Reading a nanobody interface on a DUF4258 protein

The target is a bacterial protein containing a DUF4258 domain, and the sequence used here may cover just one domain of it. The site spans several strands, their adjoining loops and nearby helical surface. The binder is a 113-residue nanobody with three binding loops, CDR1 to CDR3.

Target sequence: MRHKWLPATLAGIRELAAQRKVRFTPKALQALAALDLGLDQEDACGVLLDLAPGDLVKRRVSRKTGEWMYVFEPTVAGTVIYVKMVLRDDCVVISFHDEGGEGDESD

Starting nanobody: QVQLVESGGGLVQPGRSLRLSCAASGYTYSIGYMAWYRQAPGKQRELVASIIGDDETDYADSVKGRFTISRDNGKNTVYLQMNSLKPEDTAVYYCNVGLEKYWGQGTQVTVSS

Predicted structure:
């Protein structure tokens, strides 16, 4: 099923990432460091810039805030990365880990 | 700052209709969950209707078939169409986002002969 909201959402993500208006939660920063891919936050911003429609997994409502959480699984250097974010005035990255990550995927 | 502003309340006779609106500001992007609650004097606030996205709706049993929640697609304005109003619908109606996190100031609905 094609999602009519997706093109605008991707444009929003790319604009925020291009402006470096991206913020990682402490959990997401820990997961980024644990990836063993040598990626820093700037590299992770680049991953967001390159997200494509085919990378979308789903969107879900945050139980705490009512906001959409977007889940993508881009491939980076041969590794599929689970990326979860909320869009505000910045892009808040909540999850950034590989398939072996032990992240809490609720909320 | 997130702000929710309700409008559309008033005094009406039983059997009549009212349409409530709530505008959520302080969000750059579309909100996924919006809801209406109500609170009658001396009672706890109760969920009346909720919507996820543009079309996933749920209703309290007491209002099913009479009330309809809707929203402008992709926008942060939600509506409550209240038909066949009864005295027991008398309450302050509140707009809500985020499972009890953000609330408006409320709009009074009074259904009385």
């Amino acid at each position: 099923m094609r999602h009519k909201w997706l093109p605008a959402t991707l444009a929003g993500i790319r604009e925020l990432a291009a402006q470096r208006k991206v913020r990682f939660t402490p959990k997401a920063l820990q997961a980024l460091a644990a990836l063993d891919l040598g990626l820093d936050q700037e590299d992770a911003c680049g991953v967001l810039l390159d997200l494509a429609p085919g990378d979308l997994v789903k969107r879900r409502v945050s139980r705490k805030t009512g906001e959409w959480m977007y889940v993508f699984e881009p491939t980076v250097a041969g590794t599929v990365i689970y990326v979860k974010m909320v869009l505000r005035d910045d892009c808040v990255v909540i999850s950034f880990h590989d398939e072996g990550g032990e992240g809490d995927e609720s909320d | 700052q997130v702000q929710l502003v309700e409008s559309g309340g008033g005094l009406v006779q039983p059997g009549r209709s009212l349409r409530l609106s709530c505008a959520a500001s302080g969000y750059t992007y579309s909100i996924g969950y919006m809801a209406w609650y109500r609170q009658a004097p001396g009672k706890q606030r109760e969920l009346v209707a909720s919507i996820i996205g543009d079309d996933e709706t749920d209703y309290a049993d007491s209002v099913k078939g009479r009330f309809t929640i809707s929203r402008d697609n992709g926008k942060n304005t939600v509506y409550l169409q209240m038909n066949s109003l009864k005295p027991e619908d008398t309450a302050v109606y509140y707009c809500n986002v985020g499972l009890e996190k953000y609330w408006g100031q409320g709009t009074q609905v009074t259904v009385s002969s």

Residues are numbered sequentially along each chain, not by an antibody scheme. All structures and outcomes here are computed predictions about the interface, not measurements. Each trial makes substitutions in the working design, the best nanobody so far, and is compared with it.

Trial 1. Would I regret ordering I31L, Y33W and G98Y together? Prediction: Probably; binding gets much worse. In the starting nanobody, Y33 in CDR1 rests against the target's G66 and shares a backbone hydrogen bond with it, while I31 and G98 only graze the target. The variant cannot be placed reliably. Larger rings may crowd this close approach, but no single substitution can be blamed.

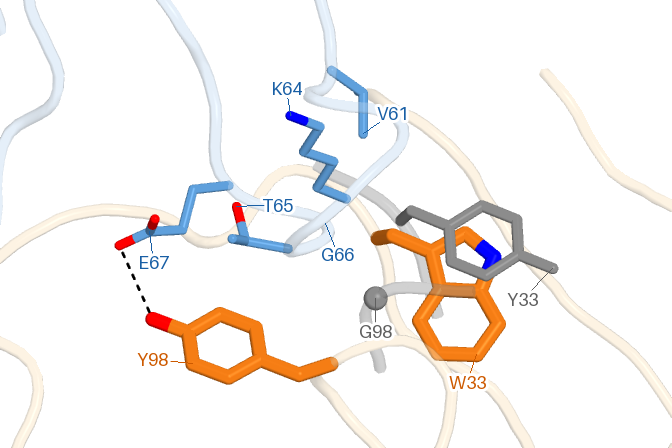
G98Y and Y33W near target V61 and K64 to E67, with old side chains gray, new ones orange and target residues blue. Throughout, dashed lines are the polar contacts of just the one model drawn; the text follows the consensus of the predictions, so the two can differ.

Trial 2. Y27H, Y29K and S30L: keep or toss? Prediction: Toss; binding worsens sharply. The binder's Y29 lies against the target's L16, L87 and R88, whereas its Y27 and S30 make only glancing contact. No dependable pose emerges after the change. Lysine plausibly suits two leucines and a positive arginine poorly, though the other substitutions may contribute.

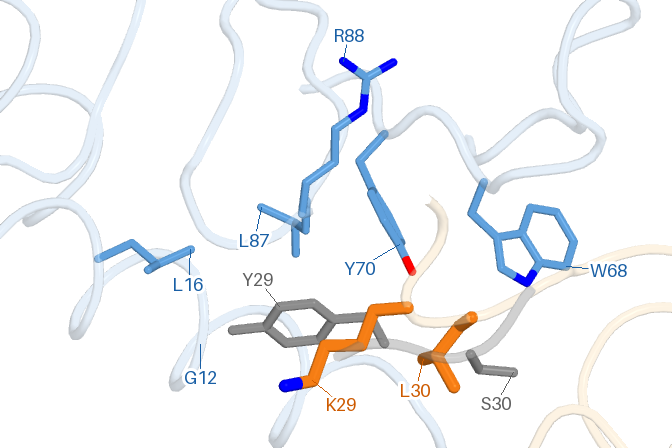
Y29K and S30L with target L16, W68, Y70, L87 and R88.

Trial 3. Judge the variant with T28W, Y29F and G32P: does binding drop? Prediction: Yes, steeply. The binder's T28 hydrogen-bonds to target D89, and its G32 pairs backbone to backbone with target G66. The variant has no settled position on the target. Proline lacks a backbone NH and stiffens the chain, so it may disrupt that pairing, but it is not tested alone.

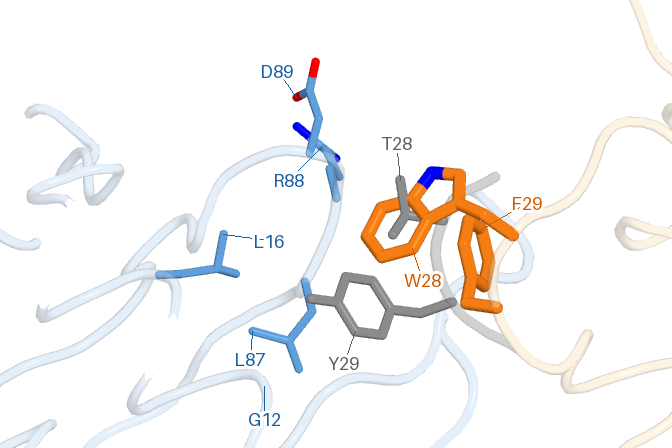
Y29F and T28W with target L16, L87, R88 and D89.

Trial 4. Were the binder to carry Y27F, T28G and G53F, how would it fare? Prediction: Likely far worse than the working design. Glycine removes the hydroxyl that T28 offers target D89, and phenylalanine adds bulk in CDR2, where G53 skims target W68. Either could explain why the pose becomes uncertain, as could the hydroxyl lost from Y27.

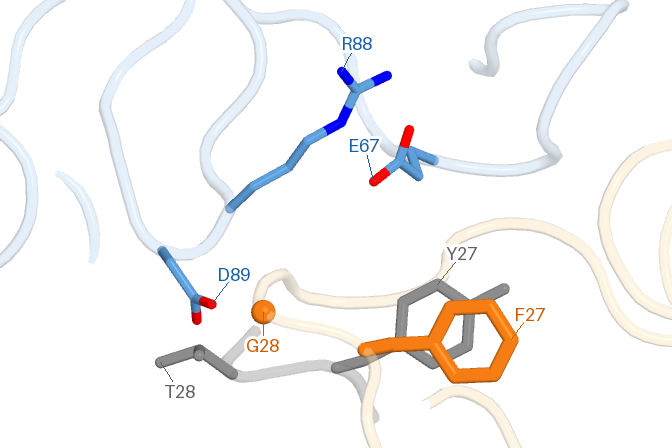
T28G and Y27F, laid onto the earlier design's pose, with target E67, R88 and D89.

Trial 5. Could Y29F, E56D and G98L weaken the interaction? Prediction: Unlikely; they should strengthen it. The pose shifts, and the binder's F29 now meets target A8, T9, G12 and L87, with a backbone hydrogen bond to target Y70. In CDR3, L98 presses against target G66 and E67, which glycine only brushed. Position 56 has no lasting contact before or after.

Elsewhere, binder Y27 settles against target R88, and binder S30 meets target E67 and pairs with the backbone of target W68. The binder's T28 loses target D89, and its L99 loses target R63. Fuller packing may explain the gain, but the credit belongs to the set, which becomes the working design.

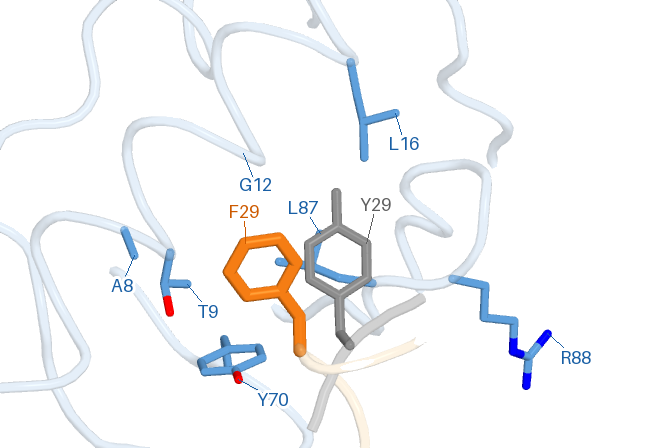
Y29F with target A8, T9, G12, L16, Y70, L87 and R88.

Trial 6. Is Y27H something I'd regret ordering? Prediction: Probably; binding gets worse. The binder's Y27 lies against target R88, whereas histidine contacts target D89 instead. The larger tyrosine ring may fit this edge of the site better, so it stays.

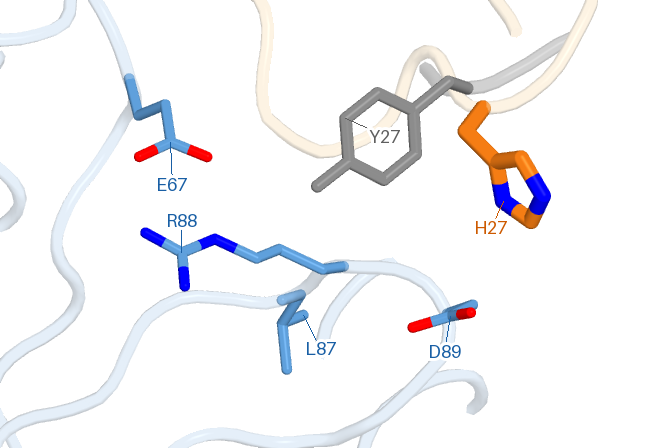
Y27H with target E67, L87, R88 and D89.

Trial 7. T28K, F29Y and S30D: keep or toss? Prediction: Keep; binding improves. The binder's D30 forms a salt bridge with target R59, replacing serine's contacts with target E67 and W68. The restored Y29 gives up phenylalanine's contacts with target A8, T9, G12 and Y70, but lies against target L87 and R88 and hydrogen-bonds to the latter's backbone. Position 28 has no steady partner either way.

The binder's L99 also gains target K64, while its Y27 leaves target R88. Charge pairing and the tyrosine hydroxyl are plausible contributors, though neither is isolated. All three substitutions enter the working design.

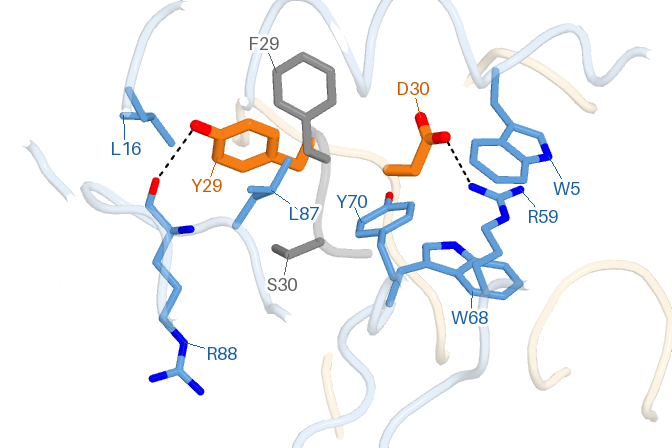
F29Y and S30D with target R59, W68, Y70, L87 and R88.

Trial 8. Judge the Y33L variant: does binding drop? Prediction: Yes, drastically. The binder's Y33 both covers target G66 and hydrogen-bonds to its backbone, and with leucine there is no trustworthy pose. Leucine has the same backbone atoms, so the side chain evidently matters. Tyrosine's flat ring may suit a glycine surface better than a branched chain does.

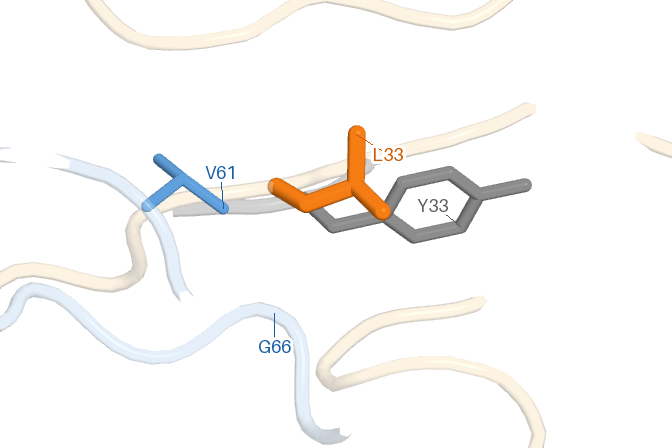
Y33L with target V61 and G66.

Trial 9. Were the binder to carry Y27F, Y29N and L98R, how would it fare? Prediction: Likely far worse. The binder's Y27 now only brushes the target, but its Y29 holds target L87 and R88, and its L98 covers target G66 and E67. The variant finds no clear placement. Swapping those two packing side chains for polar ones is a plausible cause, even though arginine could in principle pair with target E67.

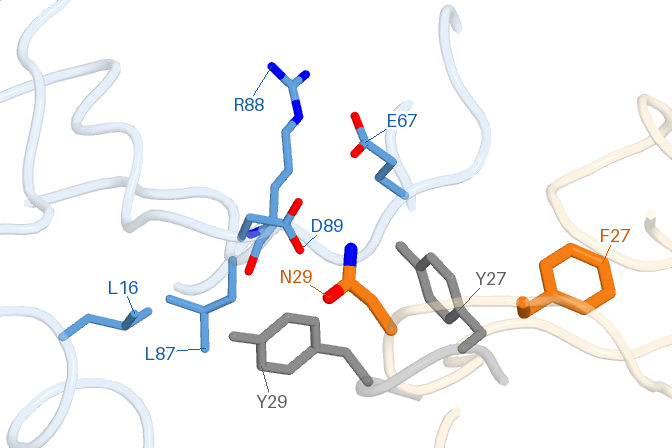
Y29N and Y27F with target L16, E67, L87, R88 and D89.

Trial 10. Could Y27R weaken the interaction? Prediction: Yes, it likely does. Where tyrosine grazes target E67 and L87, arginine forms a salt bridge with the first and a hydrogen bond to the backbone of the second. The binder's K28 also gains a salt bridge with target E15, and its Y29 reaches target L16 but loses the hydrogen bond to target R88. These contacts do not readily explain the decline, a reminder that added polar contacts need not improve a design. Y27 stays.

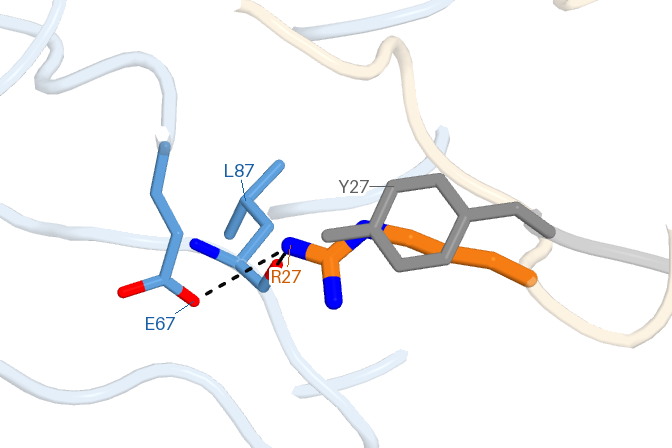
Y27R with target E67 and L87.

Trial 11. Would I regret ordering Y29V, D30I and Y33L? Prediction: Probably; binding gets much worse. The substitutions remove the ring against target L87 and R88, the charge paired with target R59 and the ring over target G66, leaving the pose unresolved. Y33L does comparable damage alone, so this says little about the other two.

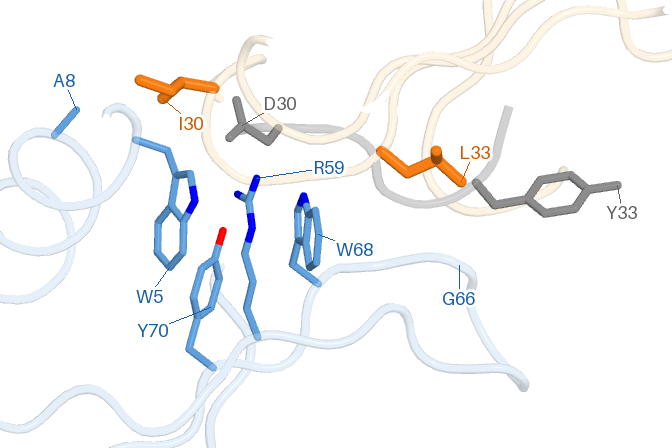
D30I and Y33L with target R59, G66, W68 and Y70.

Trial 12. D30S, L98G and L99F: keep or toss? Prediction: Toss; binding falls a long way. Two substitutions restore starting residues, giving up the charge that meets target R59 and the side chain against target G66 and E67. The third puts a ring where binder L99 fits along target K64, T65 and G66. No reliable pose remains, and lost contacts cannot be separated from possible crowding.

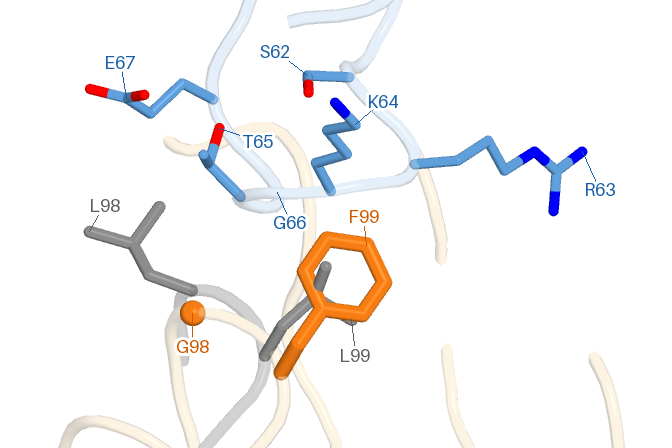
L99F and L98G, laid onto the earlier design's pose, with target S62 to E67.

Trial 13. Judge the I52L variant: does binding drop? Prediction: No, it climbs. Both isoleucine and leucine at this CDR2 position touch target V61, a natural hydrophobic pairing. The new contact is nearby, where binder D54 comes to rest against target W68. Moving the side chain's branch point may let the loop sit closer. I52L joins the working design.

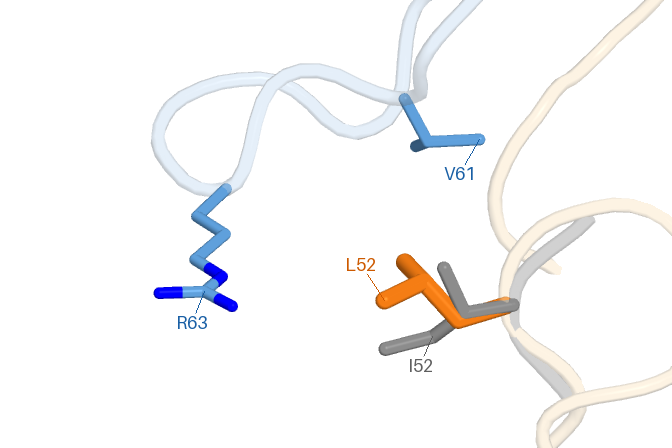
I52L with target V61 and R63.

Trial 14. Were the binder to carry G53L, how would it fare? Prediction: Likely far worse. The binder's G53 just skims target V61 and W68, yet with leucine the complex cannot be modelled with confidence. Together with the phenylalanine in trial 4, this suggests little room for a large side chain, or a loop shape that needs glycine.

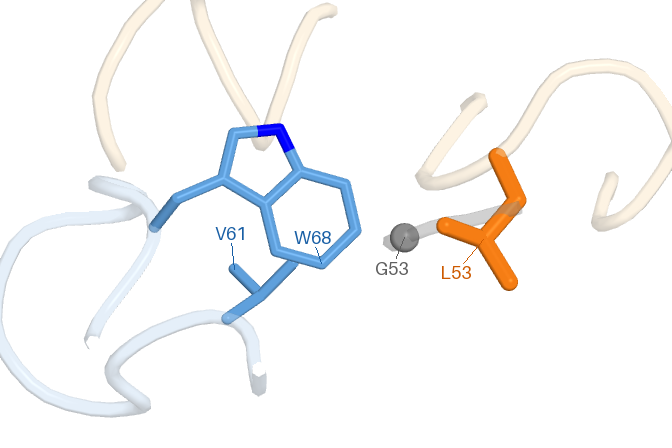
G53L with target V61 and W68.

Trial 15. Could Y33S weaken the interaction? Prediction: Yes, and severely. Serine keeps a hydroxyl but removes the ring covering target G66, and the pose is again uncertain. With leucine also unsuitable, the inference is that neither a hydroxyl nor hydrophobicity alone replaces tyrosine's shape.

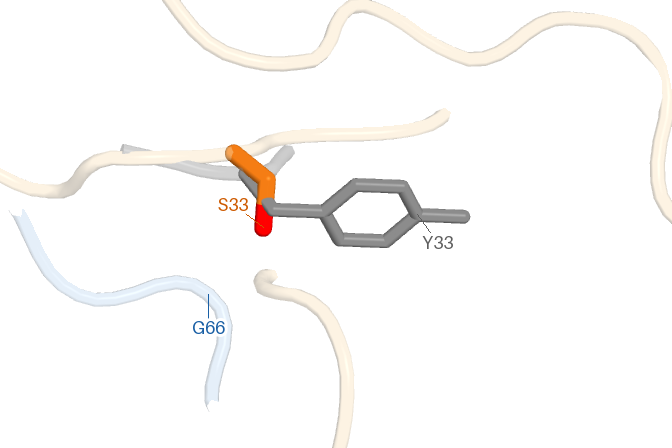
Y33S with target G66.

Trial 16. Is L99P something I'd regret ordering? Prediction: Probably; binding gets much worse. The binder's L99 runs along target K64, T65 and G66, and the proline variant has no convincing placement. Proline shortens the side chain's reach and constrains CDR3, either of which could spoil the fit.

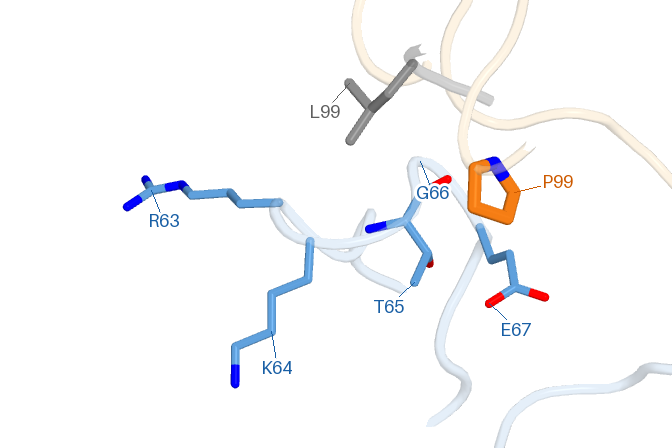
L99P, laid onto the earlier design's pose, with target R63 to E67.

The best design overall comes from trial 13. It carries T28K, S30D, I52L, E56D and G98L, with position 29 back at tyrosine. It is predicted to bind far better than the start, with a confidently modelled interface.

Final nanobody: QVQLVESGGGLVQPGRSLRLSCAASGYKYDIGYMAWYRQAPGKQRELVASILGDDDTDYADSVKGRFTISRDNGKNTVYLQMNSLKPEDTAVYYCNVLLEKYWGQGTQVTVSS

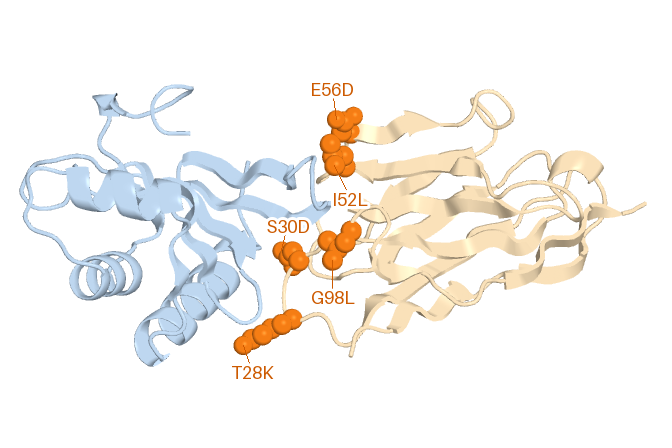
The whole final complex, with the target pale blue, the binder pale orange and side chains that differ from the start as orange spheres.

The predictions favor a binder that follows the target strand from G66 to W68. In the final model, binder G32 and Y33 pair with the backbone of target G66, and binder I31 makes a backbone hydrogen bond to target W68. Tyrosine is preferred at binder position 33, and an aromatic ring at 29 meets target L87, with tyrosine also bonding to target R88. Leucines at 98 and 99 cover target K64 to E67, and leucine at 52 suits target V61.

Complementary charges surround this packing: binder D30 and D54 pair with target R59, and binder K28 with target E15, although their individual value is untested. The predictions also favor keeping the binder's Y27 over histidine or arginine. They argue against leucine or serine at 33, bulk at 53 and proline at 99. With less certainty, since these appear only in combinations, they also discourage proline at 32 and non-aromatic residues at 29.